The binder in this study covers a mostly helical surface on a bacterial VapC family toxin, part of a type II toxin-antitoxin system. Exposed leucines lie among charged side chains here, with a short strand along one edge. The binder, a 79-residue minibinder, meets this surface with its sheet and its N-terminal loop.

The target sequence is MNVLLDTHVLLWTLADSRKLSPAAVRVYQNPGNVIYVSAASFWEIGIKISLGKLSLHTANWTGELGKELELNGIRWLPIELAHCALVATLPFHHRDPFDRLLVAQALHEGMALMTADAALAAYEIKVVW

The starting binder is MRKLIEPVLAIEEGGYRYFVSVAVYDKNGKIYYSIVYGVYSSDPDDEELSAELLTFTDEEEFEKALEEAKEAVREAARR

Modelled complex:
């Protein structure tokens, strides 16, 4: 199963895995699953840092997060034009633009989305939590 | 293998969780040490996180940084 992490799940896998549900833990650790992190999540982190909503104190936080992804065998998912196009057609079950892009990527790529936000189940994606 | 990370130090204080988390990775015989430490809100609806991320290949540097991270977290929790 190909699984896309939402931004909060990414951060919890690095800080404290006890924040993940038991089902999310089983999926995360299963070597038969392929775990992805989107460029959209790094965008969200950068925006939240600029707003003072998140503080990552290392100047090279993108490099340090990138190392953690590599060390855990987590794959990179770039933002493609098709993802942007799909976002424009999503119904407004959820208004957070970061979550809407992650949903569009999951739909286009045929991935499950690992998120604690049950509201995202309103889209036609598989939600893991 | 993807790591499950549990804090080696965690302090609950004033509606916040202060933490120090470590991971040790073996990539083709080379050892990497990772420290993530900081504070997040105990409120599950609050997305606030303040953290430092450090990676080392030298065990002595890692051990020194780990003790400094623990001290920083203990001091922050006392405020």
């Amino acid at each position: 199963m190909n699984v896309l992490l939402d931004t909060h799940v990414l951060l919890w896998t690095l800080a404290d895995s006890r924040k993940l549900s038991p089902a999310a833990v089983r999926v995360y650790q299963n070597p038969g699953n392929v775990i992805y992190v989107s460029a959209a999540s790094f965008w969200e982190i950068g925006i939240k840092i600029s707003l003072g909503k998140l503080s990552l104190h290392t100047a090279n936080w993108t490099g340090e997060l990138g190392k953690e992804l590599e060390l855990n065998g987590i794959r990179w998912l770039p933002i493609e034009l098709a993802h942007c196009a799909l976002v424009a057609t999503l119904p407004f079950h959820h208004r957070d633009p970061f979550d809407r892009l992650l949903v569009a990527q999951a739909l286009h790529e045929g991935m499950a989305l690992m998120t604690a936000d049950a509201a995202l189940a309103a889209y036609e994606i598989k939600v893991v939590w | 293998m993807r790591k499950l990370i549990e804090p080696v130090l965690a302090i609950e204080e004033g509606g916040y969780r202060y933490f120090v988390s470590v991971a040790v990775y073996d990539k083709n015989g080379k050892i990497y040490y990772s420290i993530v430490y900081g504070v997040y809100s105990s409120d599950p609806d609050d997305e606030e996180l303040s953290a430092e991320l450090l990676t080392f290949t030298d065990e002595e540097e890692f051990e020194k940084a780990l003790e400094e991270a623990k001290e920083a977290v203990r001091e922050a929790a006392r405020r």

Every structure and every effect on binding described here is a computational prediction, and none is measured. Each candidate is built on the current lead, initially the starting binder, and compared with it.

## Positions 6 and 51

Is the E6Q, A51K candidate predicted to retain less affinity than the current lead? Yes, far less, and it is dropped. In the lead, binder Glu6 rests against target Arg18, while the backbone of binder Ala51 hydrogen-bonds to that of target Ser55 and His57. The candidate cannot be placed reliably on the target. A long lysine might disrupt the backbone pairing, but either mutation could be responsible.

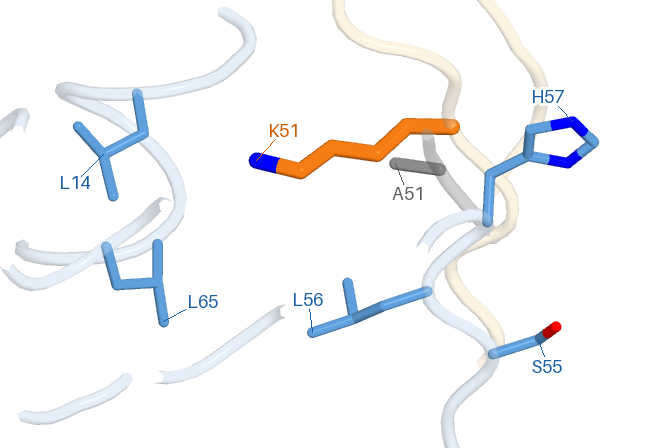
A51K near target Ser55, Leu56 and His57, with the old side chain gray, the new one orange and target residues blue. Dashes in these pictures mark polar contacts in a single prediction; a bond that most other predictions lack is treated as absent in the text.

## Position 2

Is predicted binding diminished by R2Y? No, it is about the same, and the lead stands. Arginine in the binder's N-terminal loop hydrogen-bonds to the backbone of target Tyr28, Asn30 and Asn33. Tyrosine bonds to the target's Ile35 backbone instead, still lying against Tyr28 and Ile35 and now reaching Gly73 and Ile74. The exchange appears even.

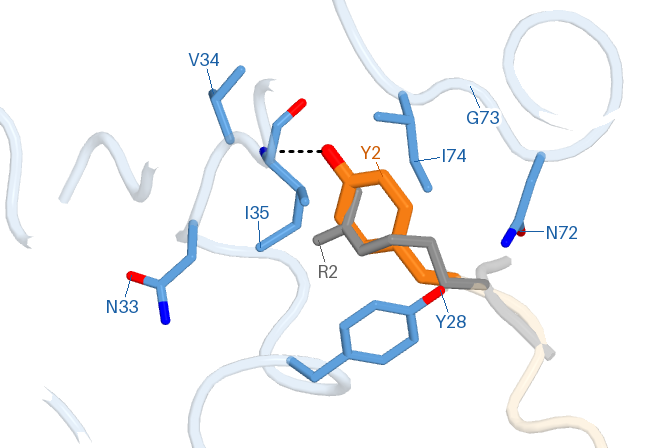
R2Y beside target Tyr28, Ile35, Gly73 and Ile74.

## Positions 21 and 55

Is it true that S21N with T55I changes predicted binding very little? No, binding improves, and this candidate becomes the lead. On the binder's second strand, serine hydrogen-bonds to the backbone of target Ala15, and the longer asparagine reaches Leu14's backbone too. On the fifth strand, isoleucine gives up threonine's hydrogen bond to target Glu64 but extends its packing from Lys67 to Glu68 and Leu71. Either change could supply the gain.

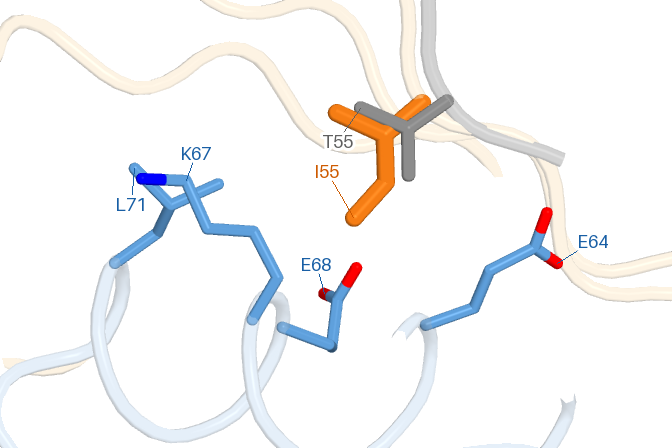
T55I among target Glu64, Lys67, Glu68 and Leu71.

## Positions 25 and 54

Does Y25D with L54V improve predicted binding, or is it a liability? It is a liability, and is left behind. Binder Tyr25 hydrogen-bonds to target Glu68 and lies against Leu71 and Asn72. Aspartate loses all this and puts a negative charge beside Glu68. That is the likelier cause, since binder position 54 only grazes target Glu64 with either side chain.

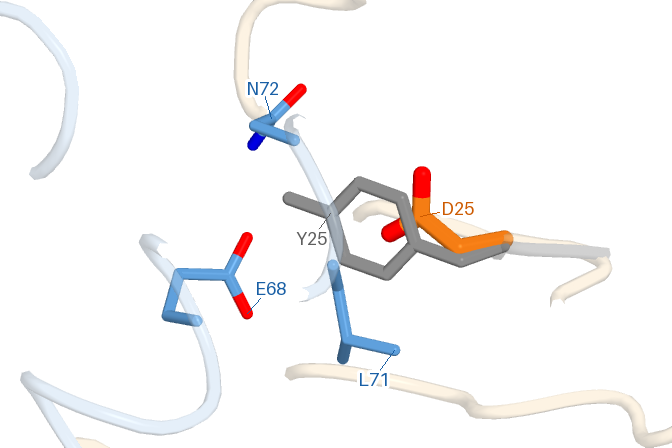
Y25D facing target Glu68, Leu71 and Asn72.

## Positions 32 and 36

Is the Y32E, V36I candidate expected to be a poorer binder than the current lead? Yes, so neither mutation is kept. Both sit on the binder's third strand. Tyr32 leans on target Lys67 and Leu71, and glutamate forms a salt bridge with the lysine while still touching the leucine. Isoleucine, like valine, contacts target Leu14. Binder Ile55 loses touch with Leu71, so the salt bridge may come at the expense of nearby packing.

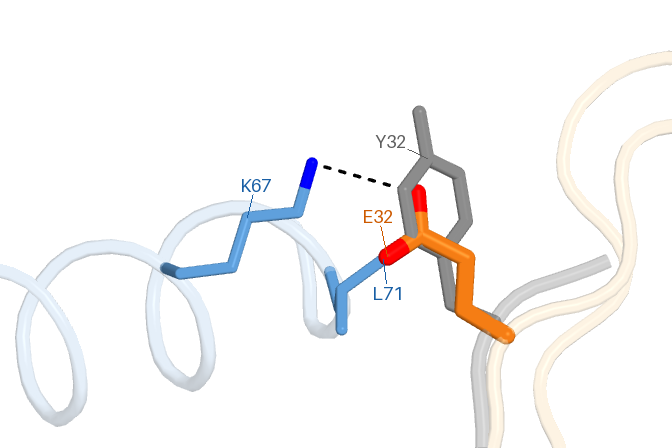
Y32E next to target Lys67 and Leu71.

## Positions 48 and 55

In predicted binding, is E48R with I55Q an improvement or a regression? Neither: it performs on par, and the lead is unchanged. Arginine settles against target Lys53, which glutamate only brushes. Glutamine loses isoleucine's contact with target Leu71 but hydrogen-bonds to Glu68 and the Glu64 backbone. Polar bonds may be compensating for the lost nonpolar contact.

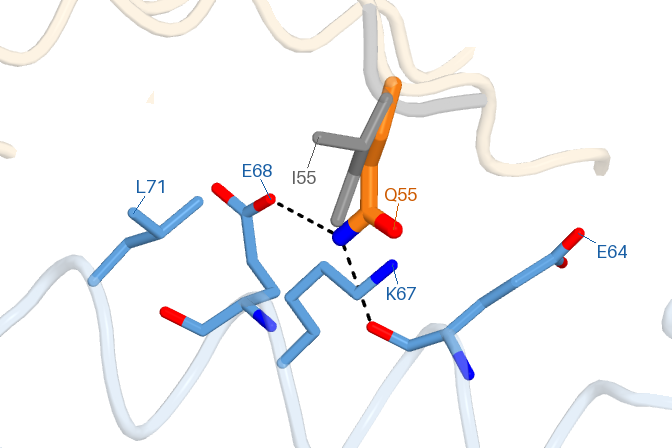
I55Q with target Glu64, Lys67, Glu68 and Leu71.

## Position 55

Does the I55E candidate retain less predicted affinity than the current lead? Yes, it retains less, and isoleucine stays. Glutamate still touches target Lys67, but loses Glu68 and Leu71 and brings its charge close to Glu64. Since the similarly shaped glutamine is tolerated in the previous candidate, negative charge is probably the trouble.

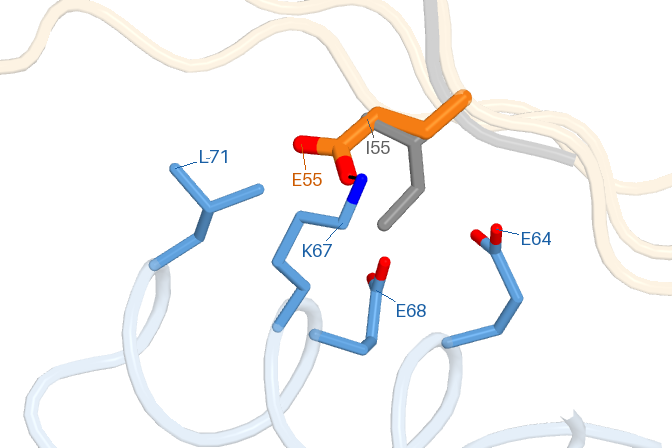
I55E near target Glu64, Lys67, Glu68 and Leu71.

## Positions 4 and 25

Is computed binding diminished in the L4D, Y25K candidate? Yes, greatly, and it is discarded. Binder Leu4 nestles among target Ser17, Val25, Tyr28 and Gln29, where aspartate finds no lasting contact. Lysine at binder position 25 keeps only target Leu71, with no salt bridge to Glu68. Candidates with either charge at 25 have now lost ground, suggesting that the ring and hydroxyl matter, though each carries a second mutation.

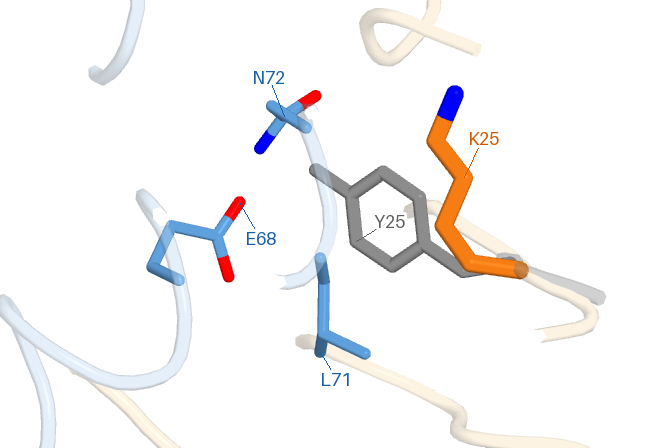
Y25K opposite target Glu68, Leu71 and Asn72.

## Position 36

Is it true that V36F makes little difference to predicted binding? No, binding improves, giving a new lead. Valine reaches only target Leu14, whereas phenylalanine spans Leu14, Ala15 and Leu56. The ring appears to fill a nonpolar space that valine, and the isoleucine tried earlier, are too short to cover. As the only mutation, it earns the credit.

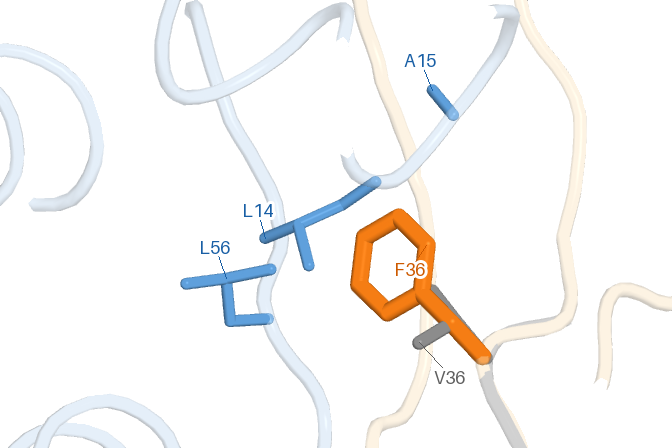
V36F against target Leu14, Ala15 and Leu56.

## Positions 27 and 40

Is K27L with Y40K predicted to help binding, or to be a liability? It is a liability, and the lead holds. Leucine touches target Leu71 just as lysine does. Tyr40, on the binder's fourth strand, lies against target Trp12, Asp16 and Lys19 and hydrogen-bonds to Asp16. Its replacement forms a salt bridge with Asp16, but loses Trp12 and sits near the positive Lys19, which plausibly outweighs the new pairing.

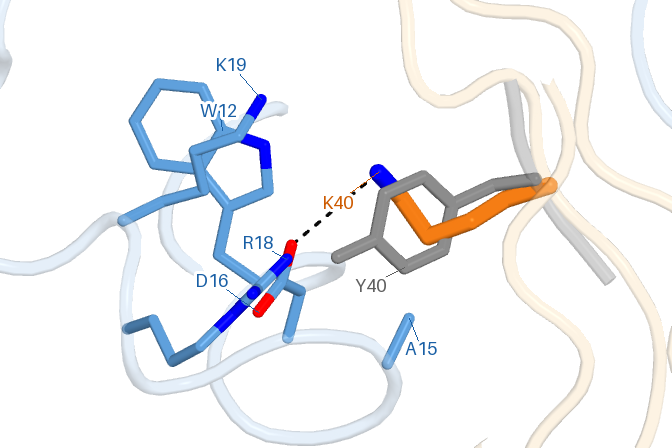
Y40K among target Trp12, Asp16 and Lys19.

## Positions 5 and 17

Is the I5M, R17Y candidate modelled as a poorer binder than the current lead? No, it is a better one, and takes over as lead. Methionine keeps isoleucine's contact with target Leu14, adds Glu68 and makes a backbone hydrogen bond with Thr13. Binder Arg17 pairs with target Asp16 but also sits by the like-charged Arg18, whereas tyrosine lies against both without a charge. Added packing and relieved repulsion may each contribute.

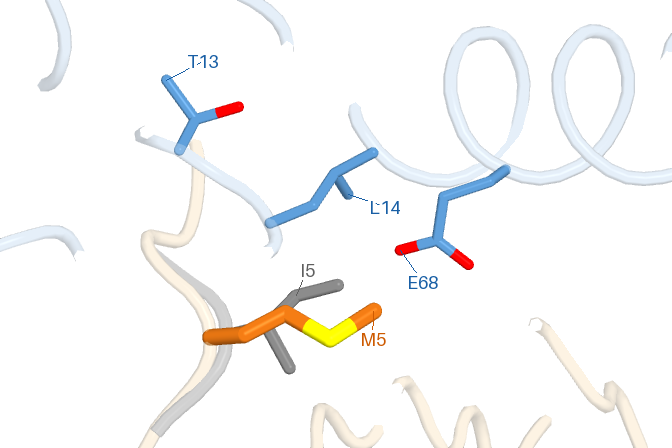
I5M beside target Thr13, Leu14 and Glu68.

## Position 48

Is E48F a predicted improvement or a regression? Neither: it matches the lead and is not adopted. Phenylalanine, like glutamate, only skims target Lys53. This position on the binder's fifth strand seems too peripheral for a ring to help.

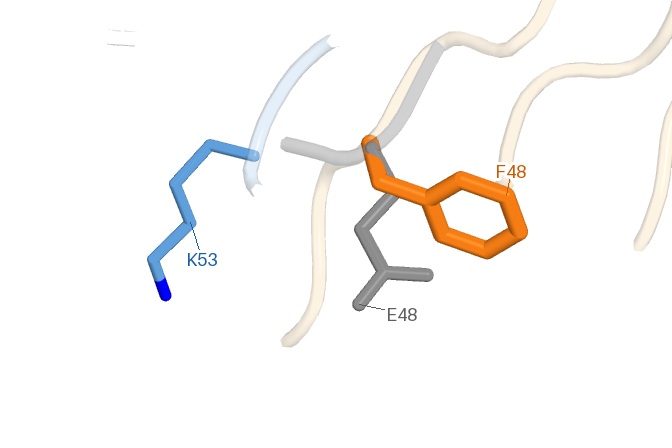
E48F near target Lys53.

## Position 47

Is the E47W candidate expected to retain less affinity than the current lead? No, it retains about the same, and glutamate stays. In this binder loop, glutamate hydrogen-bonds to target His8, while tryptophan rests on His8 and Leu11. Packing apparently substitutes for the bond without adding more.

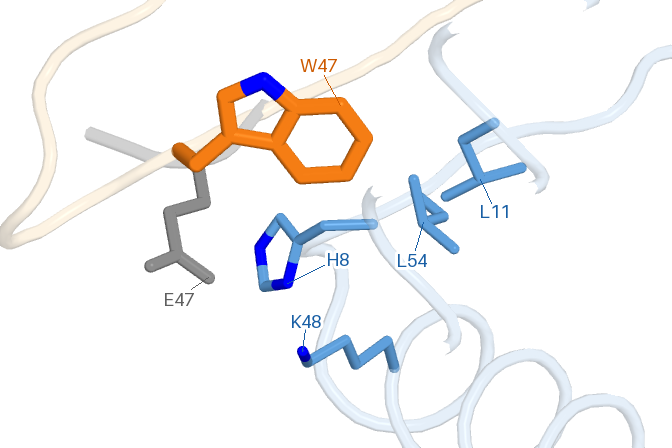
E47W by target His8, Leu11, Lys48 and Leu54.

## Positions 2 and 12

Is predicted binding diminished by R2Q with E12D? No, it is essentially undiminished, and the lead remains. Glutamine trades arginine's backbone partners for target Gly73, while still lying against Tyr28, Ile35 and Asn72. On the binder's first strand, aspartate preserves glutamate's salt bridge to target Arg18. As with R2Y, arginine's particular hydrogen bonds look replaceable.

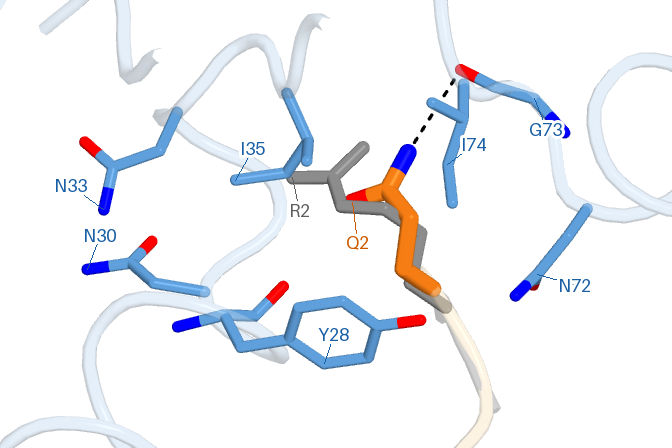
R2Q among target Tyr28, Ile35, Asn72 and Gly73.

## Positions 21 and 27

Is it true that N21I with K27N leaves computed binding nearly unchanged? No, binding deteriorates sharply, and the candidate is rejected. Isoleucine touches target Ala15, but its side chain cannot make asparagine's hydrogen bonds to the Leu14 and Ala15 backbone. At binder position 27, asparagine still touches target Leu71 but loses lysine's bond to its backbone. Leaving these backbone groups without partners could be costly, though the two mutations cannot be separated.

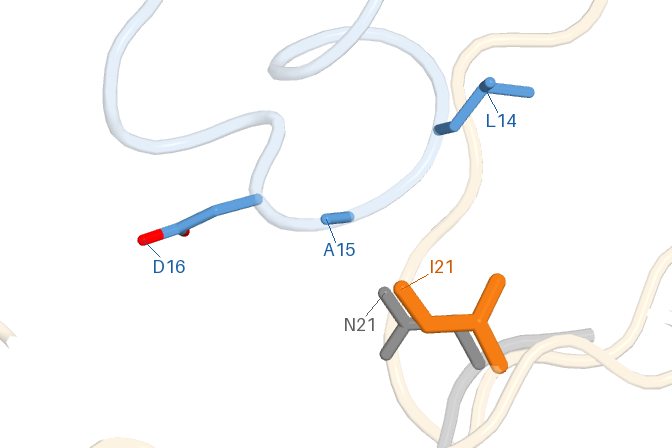
N21I next to target Leu14, Ala15 and Asp16.

## Positions 32 and 52

Does Y32H with E52A improve predicted binding, or is it a liability? Neither: it is neutral, and is not carried forward. Histidine keeps tyrosine's contact with target Leu71 but loses Lys67. Alanine keeps glutamate's contact with target His57 but loses Thr58. The lost contacts appear to contribute little.

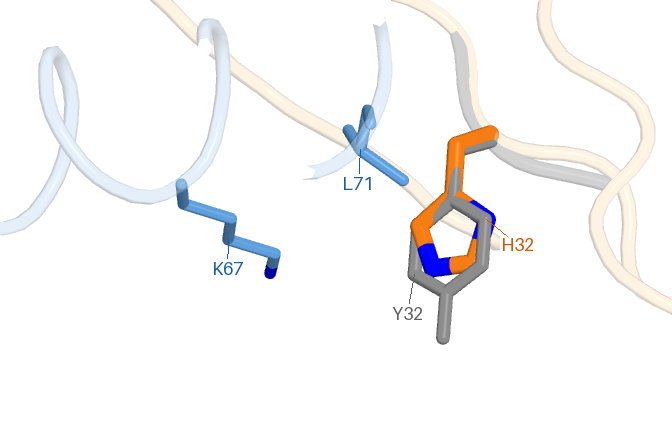
Y32H beside target Lys67 and Leu71.

## Position 50

Is the S50N candidate predicted to be a poorer binder than the current lead? No, it is equivalent, and serine stays. Both side chains hydrogen-bond to target His57, and asparagine's extra packing against Ser55 and His57 brings no clear benefit.

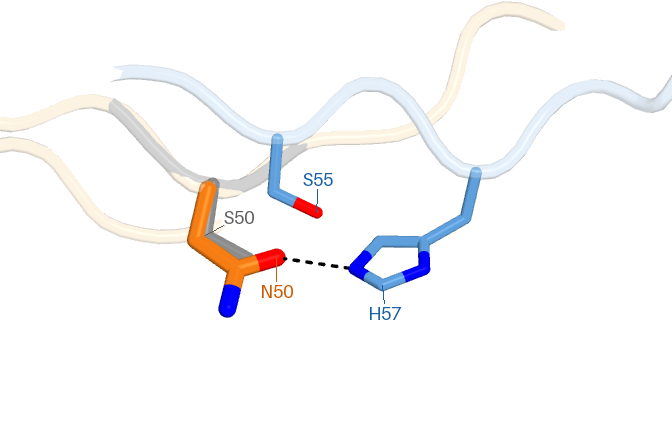
S50N with target Ser55 and His57.

## What this target wants

The best design overall carries S21N, T55I, V36F, I5M and R17Y. It is predicted to bind far better than the starting binder, with a confidently modelled interface.

Its sequence is MRKLMEPVLAIEEGGYYYFVNVAVYDKNGKIYYSIFYGVYSSDPDDEELSAELLIFTDEEEFEKALEEAKEAVREAARR

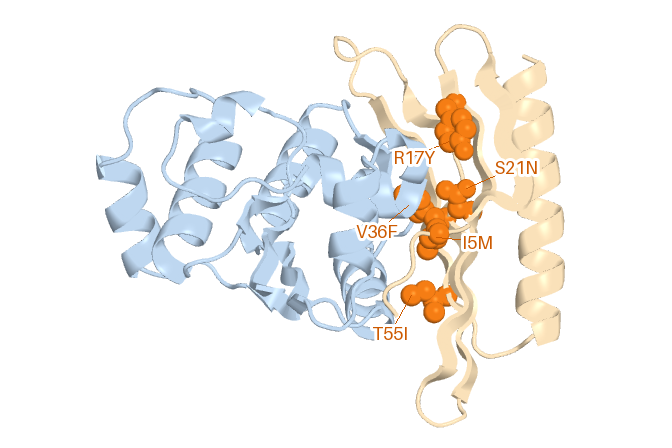
The final complex, with the target pale blue, the binder pale orange and side chains that differ from the start as orange spheres.

The predictions favor nonpolar coverage of the target's exposed leucines. The clearest case is a large aromatic at binder position 36, spanning target Leu14, Ala15 and Leu56. Binder Met5 also covers Leu14, and Leu4 sits against target Val25 and Tyr28. Along the target helix bearing Glu68 and Leu71, the models favor tyrosine at binder position 25 and an uncharged side chain, such as isoleucine or glutamine, at 55.

They also favor hydrogen bonds to the target's backbone: a small polar donor at binder position 21, lysine at 27, and the pairing of binder residues 49 and 51 with target Ser55 and His57, with alanine retained at 51. Tyrosines at binder positions 17 and 40 appear to suit the mixed charges of target Asp16, Arg18 and Lys19. Much of this rests on paired mutations, so individual contributions remain uncertain.

Binder positions 2, 47, 48, 50 and 52 tolerate the substitutions tried. The predictions argue against placing acids beside target Glu64 or Glu68, and against swapping a well-packed leucine or tyrosine for a charged side chain, even when that creates a salt bridge.